# Side-chain changes in a minibinder against a bacterial DUF4176 domain-containing protein

Target, a bacterial DUF4176 domain-containing protein: MKEVYFPELSDKIVLIYLSNRTSEETVVLENASFQIQGDKTFLVGRIAEGTTPNDWASGVSTAISWDSIEQYLVFDSLQEYMDRIARSYTGENFN

Starting binder: MDKKELKKISKSLVKSYVKKIRKEGELDKEKAKKFIMKQVIKNGVSSAGDMEELIEEYEKFMEENKHLSELFAIFNSILSALEDIKEELKKQ

Predicted structure:
Amino acid sequence: MKEVYFPELSDKIVLIYLSNRTSEETVVLENASFQIQGDKTFLVGRIAEGTTPNDWASGVSTAISWDSIEQYLVFDSLQEYMDRIARSYTGENFN
Amino acid sequence: MDKKELKKISKSLVKSYVKKIRKEGELDKEKAKKFIMKQVIKNGVSSAGDMEELIEEYEKFMEENKHLSELFAIFNSILSALEDIKEELKKQ
Repeated sequence: MKEVYFPELSDKIVLIYLSNRTSEETVVLENASFQIQGDKTFLVGRIAEGTTPNDWASGVSTAISWDSIEQYLVFDSLQEYMDRIARSYTGENFN
Repeated sequence: MDKKELKKISKSLVKSYVKKIRKEGELDKEKAKKFIMKQVIKNGVSSAGDMEELIEEYEKFMEENKHLSELFAIFNSILSALEDIKEELKKQ
């Protein structure tokens, strides 16, 4: 087994883009950490407040398979996350 | 108020809120409520009943735009403000 170095994410906000999905689904985690469960690696954390439709999953513990992650972005705080999302929004038309 | 107008207001709320964040950074709960109140009043929404209709349509707007999942934090911040405003208007 290759030695794997995992960054410390427990005090960060992590935006995760999932692969192999039919929709552009994202997950936003707080208190995140990498865990090995059996022979697989997971990114484990709690769903950040305000980041799901109607906030249905705020604070829910979840584990996302490393193999399901296309990309993840790390933010120092929810404030930084919201500021960057607002700046990146280019006026794409809403439905 | 008809559903087309409520949908236009919903879009305007998001666009205006994003612009406000760009200028001033993330708004705390009270600043967000004050800003959203100004926007809904500008659009002729002034009673708890009108707010209930707007909230219902805004929730449909959020569902119709769930592909913009990165924006949910913004969408939910606005929804929270709308709910607080509705409850405040019920006391009047």

All structures and effects on binding described here are computed predictions, not laboratory measurements.

## Contacts with the target's Gly50 loop and C-terminal region

With Val18Tyr + Phe72Thr + Asn76Ser in the binder, affinity is predicted to fall sharply. The original side chains touch target Ala86 and Tyr89 (Val18), lie along target Thr51 to Pro53 (Phe72) and hydrogen-bond to that loop's backbone (Asn76). The variant has no reliable placement, but the shorter threonine and serine plausibly fall short of the loop.

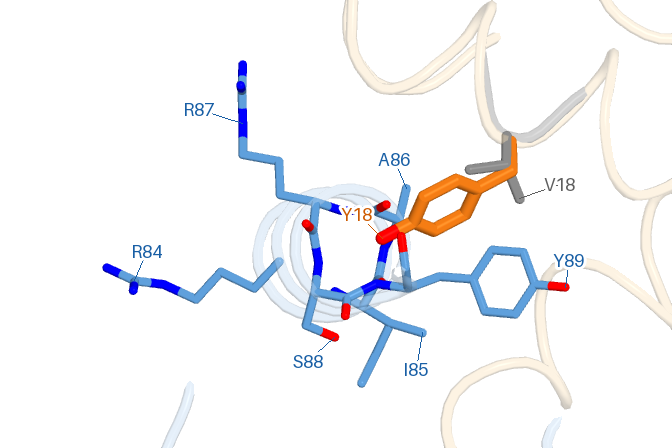
Val18Tyr, laid onto the earlier pose near target Ala86 and Tyr89, with the old side chain gray, the new one orange and target residues blue. Only one of the repeated predictions is pictured each time, with dashes for its possible hydrogen bonds; the text counts only contacts that most of the models share.

With Asn65Phe + Leu71Glu + Phe72His, the binder is expected to bind much less tightly than the starting design, and its position is again uncertain. Phenylalanine cannot make Asn65's side-chain hydrogen bond to the backbone of target Asn95, and glutamate puts a charge where Leu71 meets target Tyr89. Either could contribute, as could the more polar ring at 72.

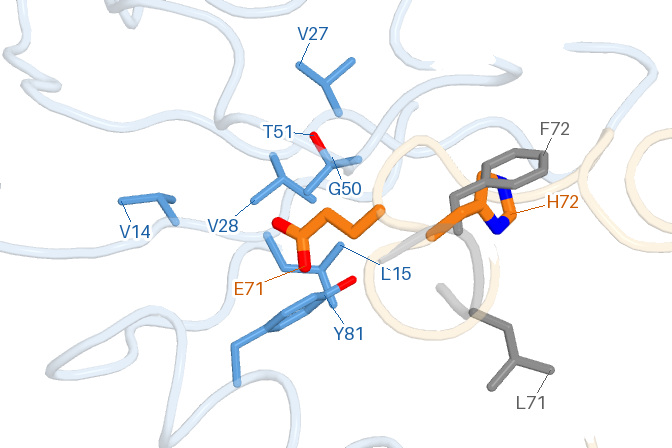
Phe72His and Leu71Glu, laid onto the earlier pose, with target Gly50, Thr51 and Tyr81.

Predicted binding strength for Leu71Ile + Ala73Lys + Asn76His is about level with the starting design. Ile71 adds target Ile85, Lys73 bonds to the backbone of target Glu49 and reaches Leu78, and His76 keeps the bond to target Thr52. His76 lacks the bond to target Gly50, however, and binder Glu70 leaves target Ile85, so gains and losses may cancel.

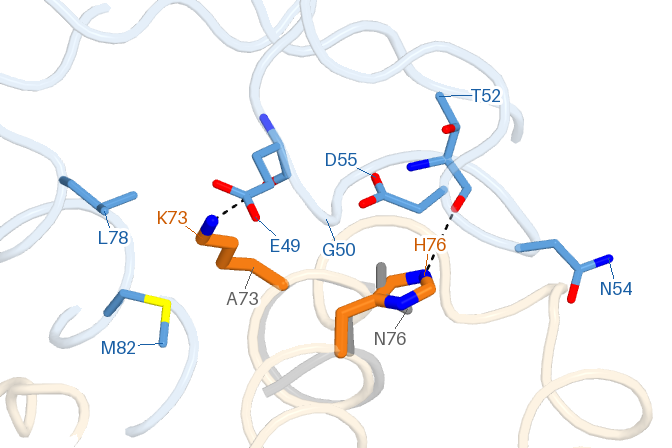
Ala73Lys and Asn76His among target Glu49, Gly50, Thr52, Leu78 and Met82.

Lys15Trp + His67Asn + Phe72Tyr makes the modelled binder inferior to the starting design. Lys15 originally rests against target Phe94, while His67 only grazes the target. No dependable complex emerges, so the effects of the bulky tryptophan and of an added hydroxyl beside the target's Gly50 loop are unresolved.

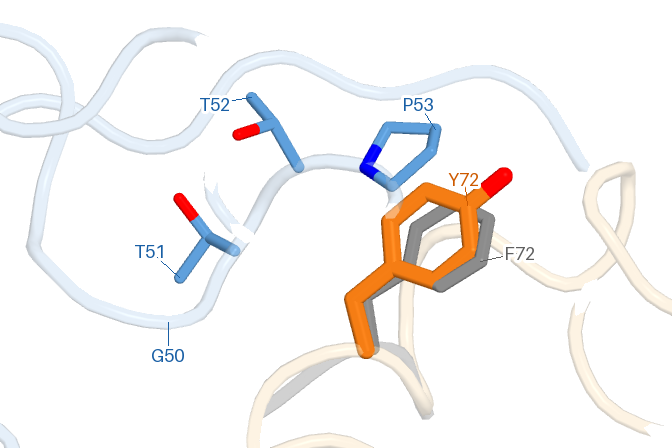
Phe72Tyr beside target Gly50 to Pro53.

As a variant of the starting design, Lys7Pro + Phe61Tyr + Leu68Val is a weaker predicted binder, with no settled binding mode. Proline removes Lys7's bond to target Asn95 and may disturb the binder's first helix. The other changes alter two hydrophobic neighbors of target Phe94.

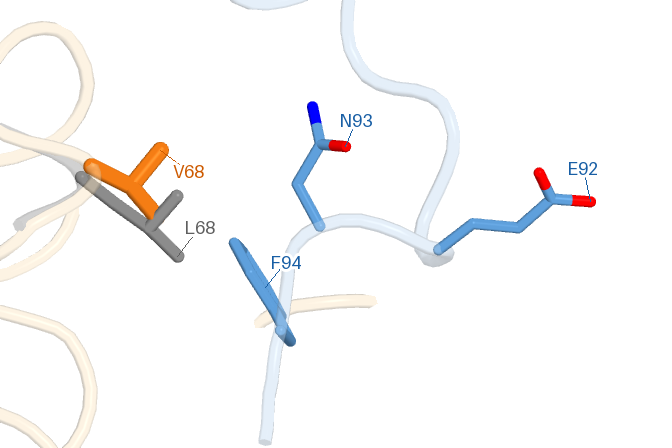
Leu68Val near target Glu92, Asn93 and Phe94.

With Glu70Gln + Asn76His, predicted affinity decreases and the complex is poorly defined. His76 appears in an earlier neutral design, so suspicion falls on Gln70, although the accompanying changes differ. Glu70 hydrogen-bonds to target Tyr17, and an uncharged amide is generally a weaker acceptor than a carboxylate.

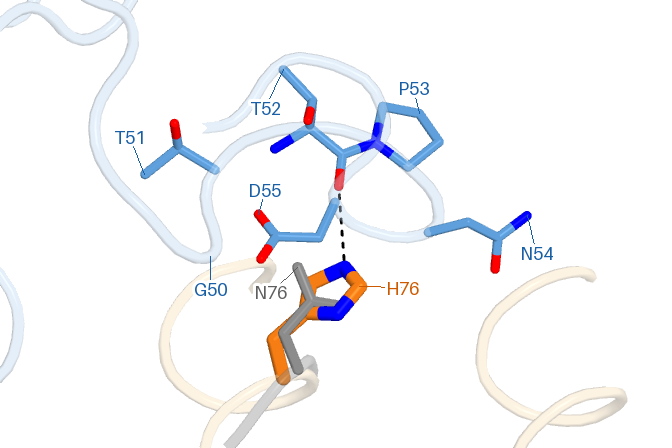
Asn76His beside target Gly50 to Asp55.

With Glu64Asp + Phe72Met + Ala73Val, the binder is expected to bind much more tightly, and this becomes the best design so far. Asp64 keeps the backbone bond to target Asn95, and Met72 covers target Thr51 to Pro53 as phenylalanine did. Val73 retains target Gly50 and Met82 and adds Tyr81. Binder Ile21 gains target Met82, while binder Lys7 loses its hydrogen bond. A closer nonpolar fit may explain the gain, but no change is tested alone.

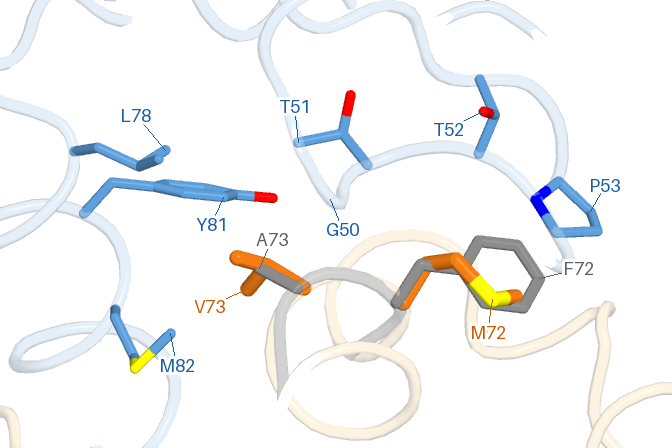
Ala73Val and Phe72Met with target Gly50 to Pro53, Tyr81 and Met82.

## Around target Tyr17 and the Met82 helix

Predicted binding strength for Lys15Arg + Phe61Met + Glu70Phe is far below the best design so far. Met61 still meets target Phe94, but Arg15 leaves it. Phe70 touches target Tyr89 and gives up Glu70's contacts with target Tyr17, Tyr81 and Ile85, suggesting that a hydrophobic ring cannot replace this polar anchor.

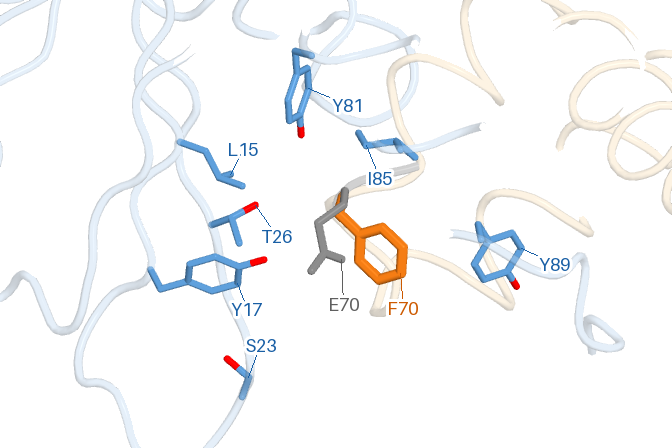
Glu70Phe among target Tyr17, Tyr81, Ile85 and Tyr89.

Lys11Ala + Glu26Trp + Glu70Asp makes the binder inferior in predicted binding. Ala11 contacts target Phe94, and Trp26 adds target Met82 and Asp83. Asp70 keeps the charge but loses the bonds to target Tyr17 and Tyr81, and binder Ser69 loses its bond to target Thr26. Position 70 probably needs glutamate's length as well as its charge.

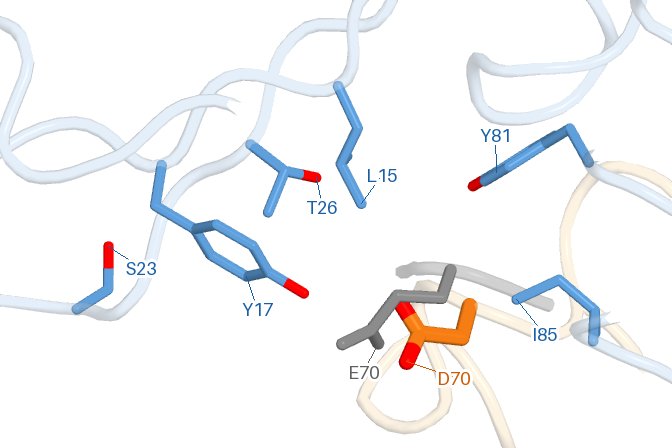
Glu70Asp with target Tyr17, Thr26, Tyr81 and Ile85.

As a variant of the best design so far, Leu27Val + Glu52Asp is an about equally effective binder in the prediction. Neither original residue holds a lasting target contact, and Val27 only brushes target Gln79. Binder Leu68 loses target Tyr89 at no evident cost.

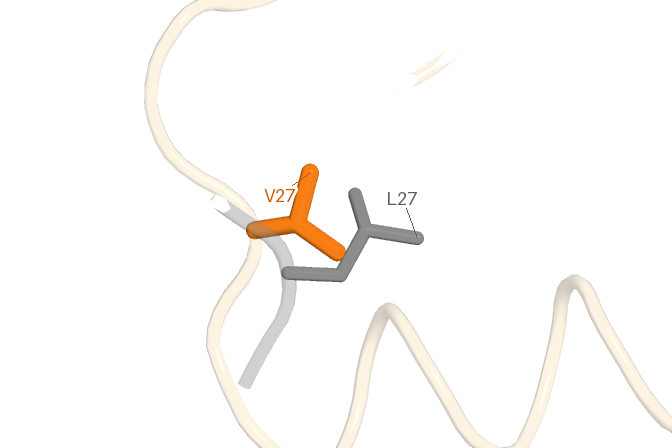
Leu27Val, with no target residue near enough to draw.

With Val14Arg + Arg22Leu + Leu68Glu, affinity is predicted to decrease. Arg14 trades target Phe94 for a hydrogen bond to Tyr89, and binder Lys15 and Phe75 also leave Phe94. Leu22 cannot make Arg22's bonds to the backbone of target Ala86 and Tyr89, while Glu68 keeps Phe94 but loses Tyr89. Both the missing bonds and the thinner cover on Phe94 may matter.

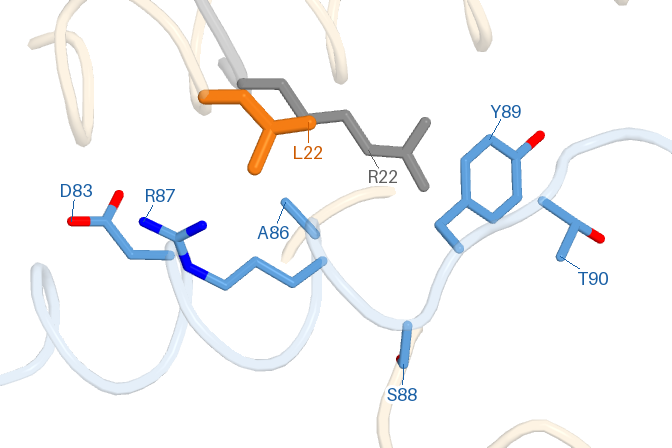
Arg22Leu near target Ala86, Arg87 and Tyr89.

With Leu71Phe + Ile74Phe, the binder is expected to bind more tightly, and both changes are carried forward. Phe71 keeps leucine's partners, target Ile85, Tyr89 and Phe94. Phe74 spans target Met82, Ile85 and Ala86, where isoleucine reaches only Ala86. The larger rings probably cover this hydrophobic helix face more fully.

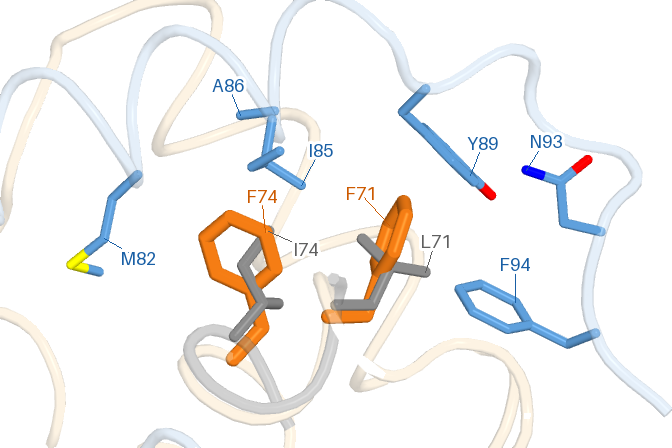
Leu71Phe and Ile74Phe with target Met82, Ile85, Ala86, Tyr89 and Phe94.

Computed binding strength for Val18Ile + Glu59Lys is level with the best design so far, which is retained. Ile18 meets the same target Ala86 and Tyr89 as valine, and binder position 59 stays clear of the target with either charge.

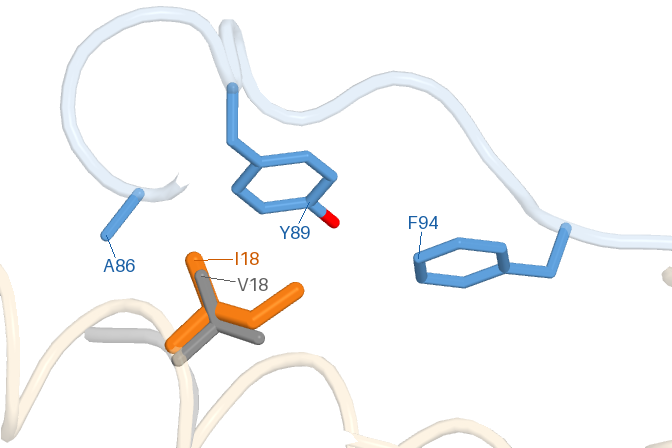
Val18Ile near target Ala86, Tyr89 and Phe94.

Ile21Val + Glu59Lys + Leu68Lys leaves predicted binding on par with the best design so far, and is not kept. Val21 still reaches target Ala86. Lys68 holds target Phe94, presumably through its aliphatic stem, but loses target Asn93, which instead bonds to binder Lys15.

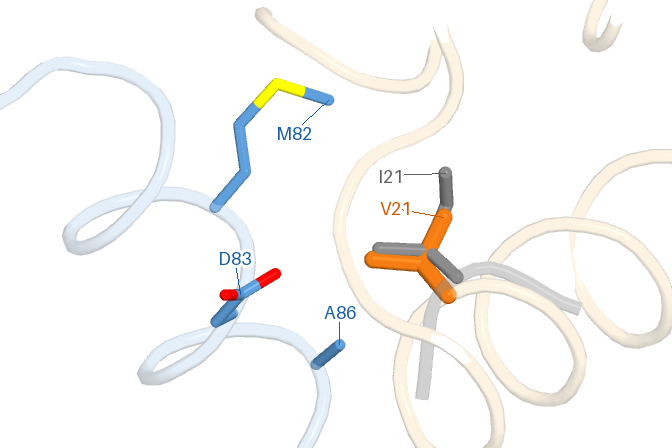
Ile21Val beside target Met82, Asp83 and Ala86.

## The margins of the interface and the flanking loops

As a variant of the best design so far, Met37Lys + Lys86Arg is predicted to bind about equally well and is not adopted. Neither binder position has a persistent target contact before or after.

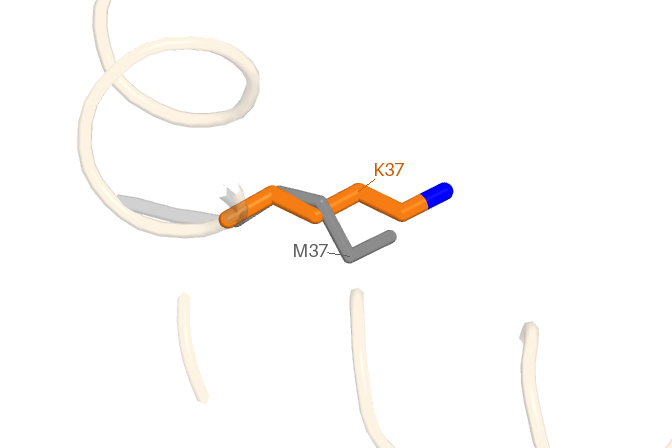
Met37Lys, with no target residue within drawing distance.

With Leu68Lys + Ser69Glu + Asn76Tyr, predicted affinity drops steeply. Glu69 touches target Tyr17, Glu24 and Thr26 but lacks serine's bond to Thr26. Tyr76 forfeits the bonds to the backbone of target Gly50, Thr52 and Asn54 and takes over Thr51 to Pro53, which binder Met72 vacates. Since Lys68 is tolerated earlier, the other two changes are the likelier causes.

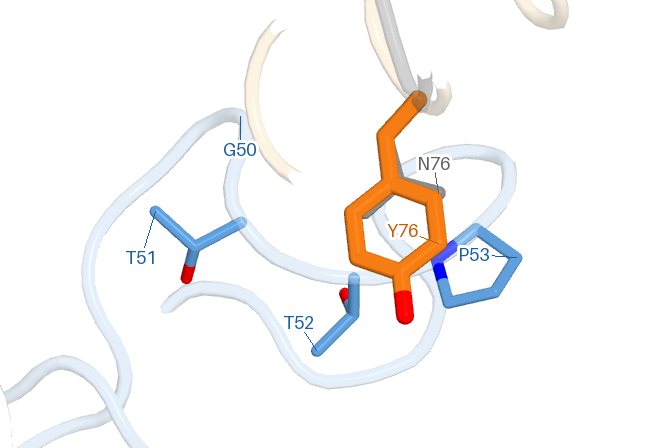
Asn76Tyr beside target Gly50 to Pro53, with the old binder laid onto the new pose.

With Arg22Asn + His67Leu + Phe74Ile, the binder is expected to bind less tightly. Asn22 bonds to the backbone of target Ala86 and Arg87 instead of Tyr89, and Leu67 loses only a marginal contact. Ile74 gives up target Met82 and Ile85, consistent with a preference for the larger ring there.

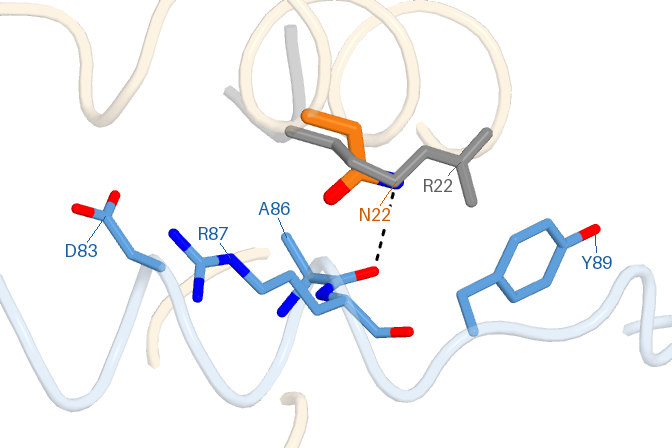
Arg22Asn near target Ala86, Arg87 and Tyr89.

Predicted binding strength for Tyr58Gln + Met62Ile + Leu68Lys is higher than for the best design so far, and all three are kept. Gln58 has no stable target contact, but Ile62 and binder Lys66 now meet target Pro53. Lys68 retains target Phe94 and forms a salt bridge with target Glu92. That bridge is absent from the earlier Lys68 designs, so any benefit seems to depend on the accompanying changes.

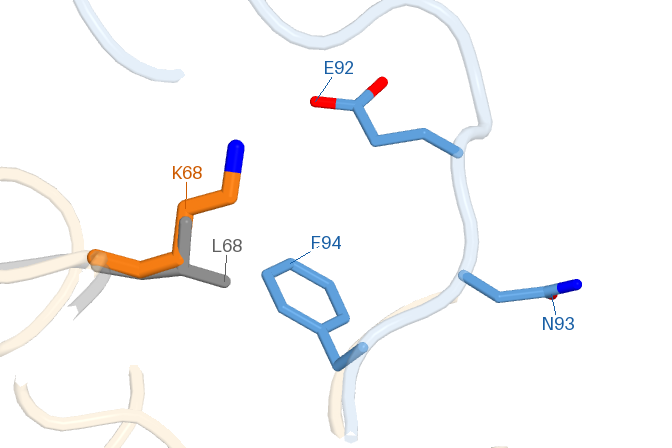
Leu68Lys with target Glu92, Asn93 and Phe94.

## What the predictions favor

This last design is the best overall, with a confidently modelled interface and much stronger predicted binding than the start. It carries Tyr58Gln + Met62Ile + Glu64Asp + Leu68Lys + Leu71Phe + Phe72Met + Ala73Val + Ile74Phe.

Final binder: MDKKELKKISKSLVKSYVKKIRKEGELDKEKAKKFIMKQVIKNGVSSAGDMEELIEEQEKFIEDNKHKSEFMVFFNSILSALEDIKEELKKQ

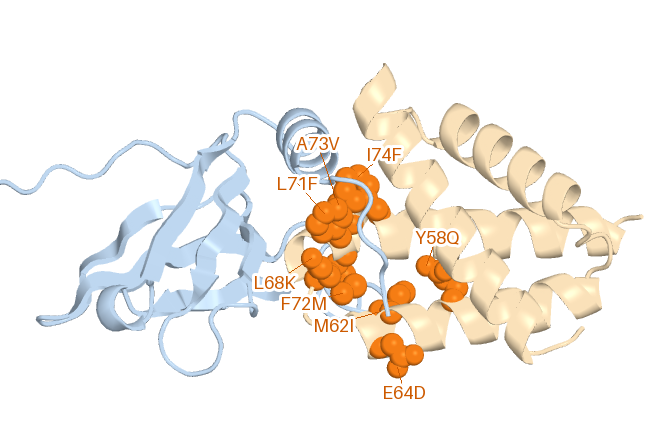
The final complex, with the target pale blue, the binder pale orange and side chains that differ from the start as orange spheres.

The predictions favor a hydrophobic center on the binder's fourth helix, although every preference is inferred from combined changes. Phenylalanines at binder 71 and 74 and valine at 73 cover target Tyr81, Met82, Ile85, Ala86 and Tyr89, helped by valine or isoleucine at binder 18 and 21. Binder Met72 and Ile62 meet the target's Thr51 to Pro53 segment, while binder Val14, Phe61 and Phe75 surround target Phe94.

Around this center, the favored polar residues are binder Glu70 for target Tyr17, Ser69 for target Thr26, Arg22 for the backbone of target Tyr89, and Asn76 for the backbone of the Gly50 loop. Binder Lys68 can serve both target Phe94 and Glu92.

The predictions argue against replacing binder Glu70 or Arg22, placing threonine, histidine or tyrosine at 72, introducing glutamate at 69 or 71, and using tyrosine at 18 or 76. Designs that change only positions away from the target leave predicted binding about the same.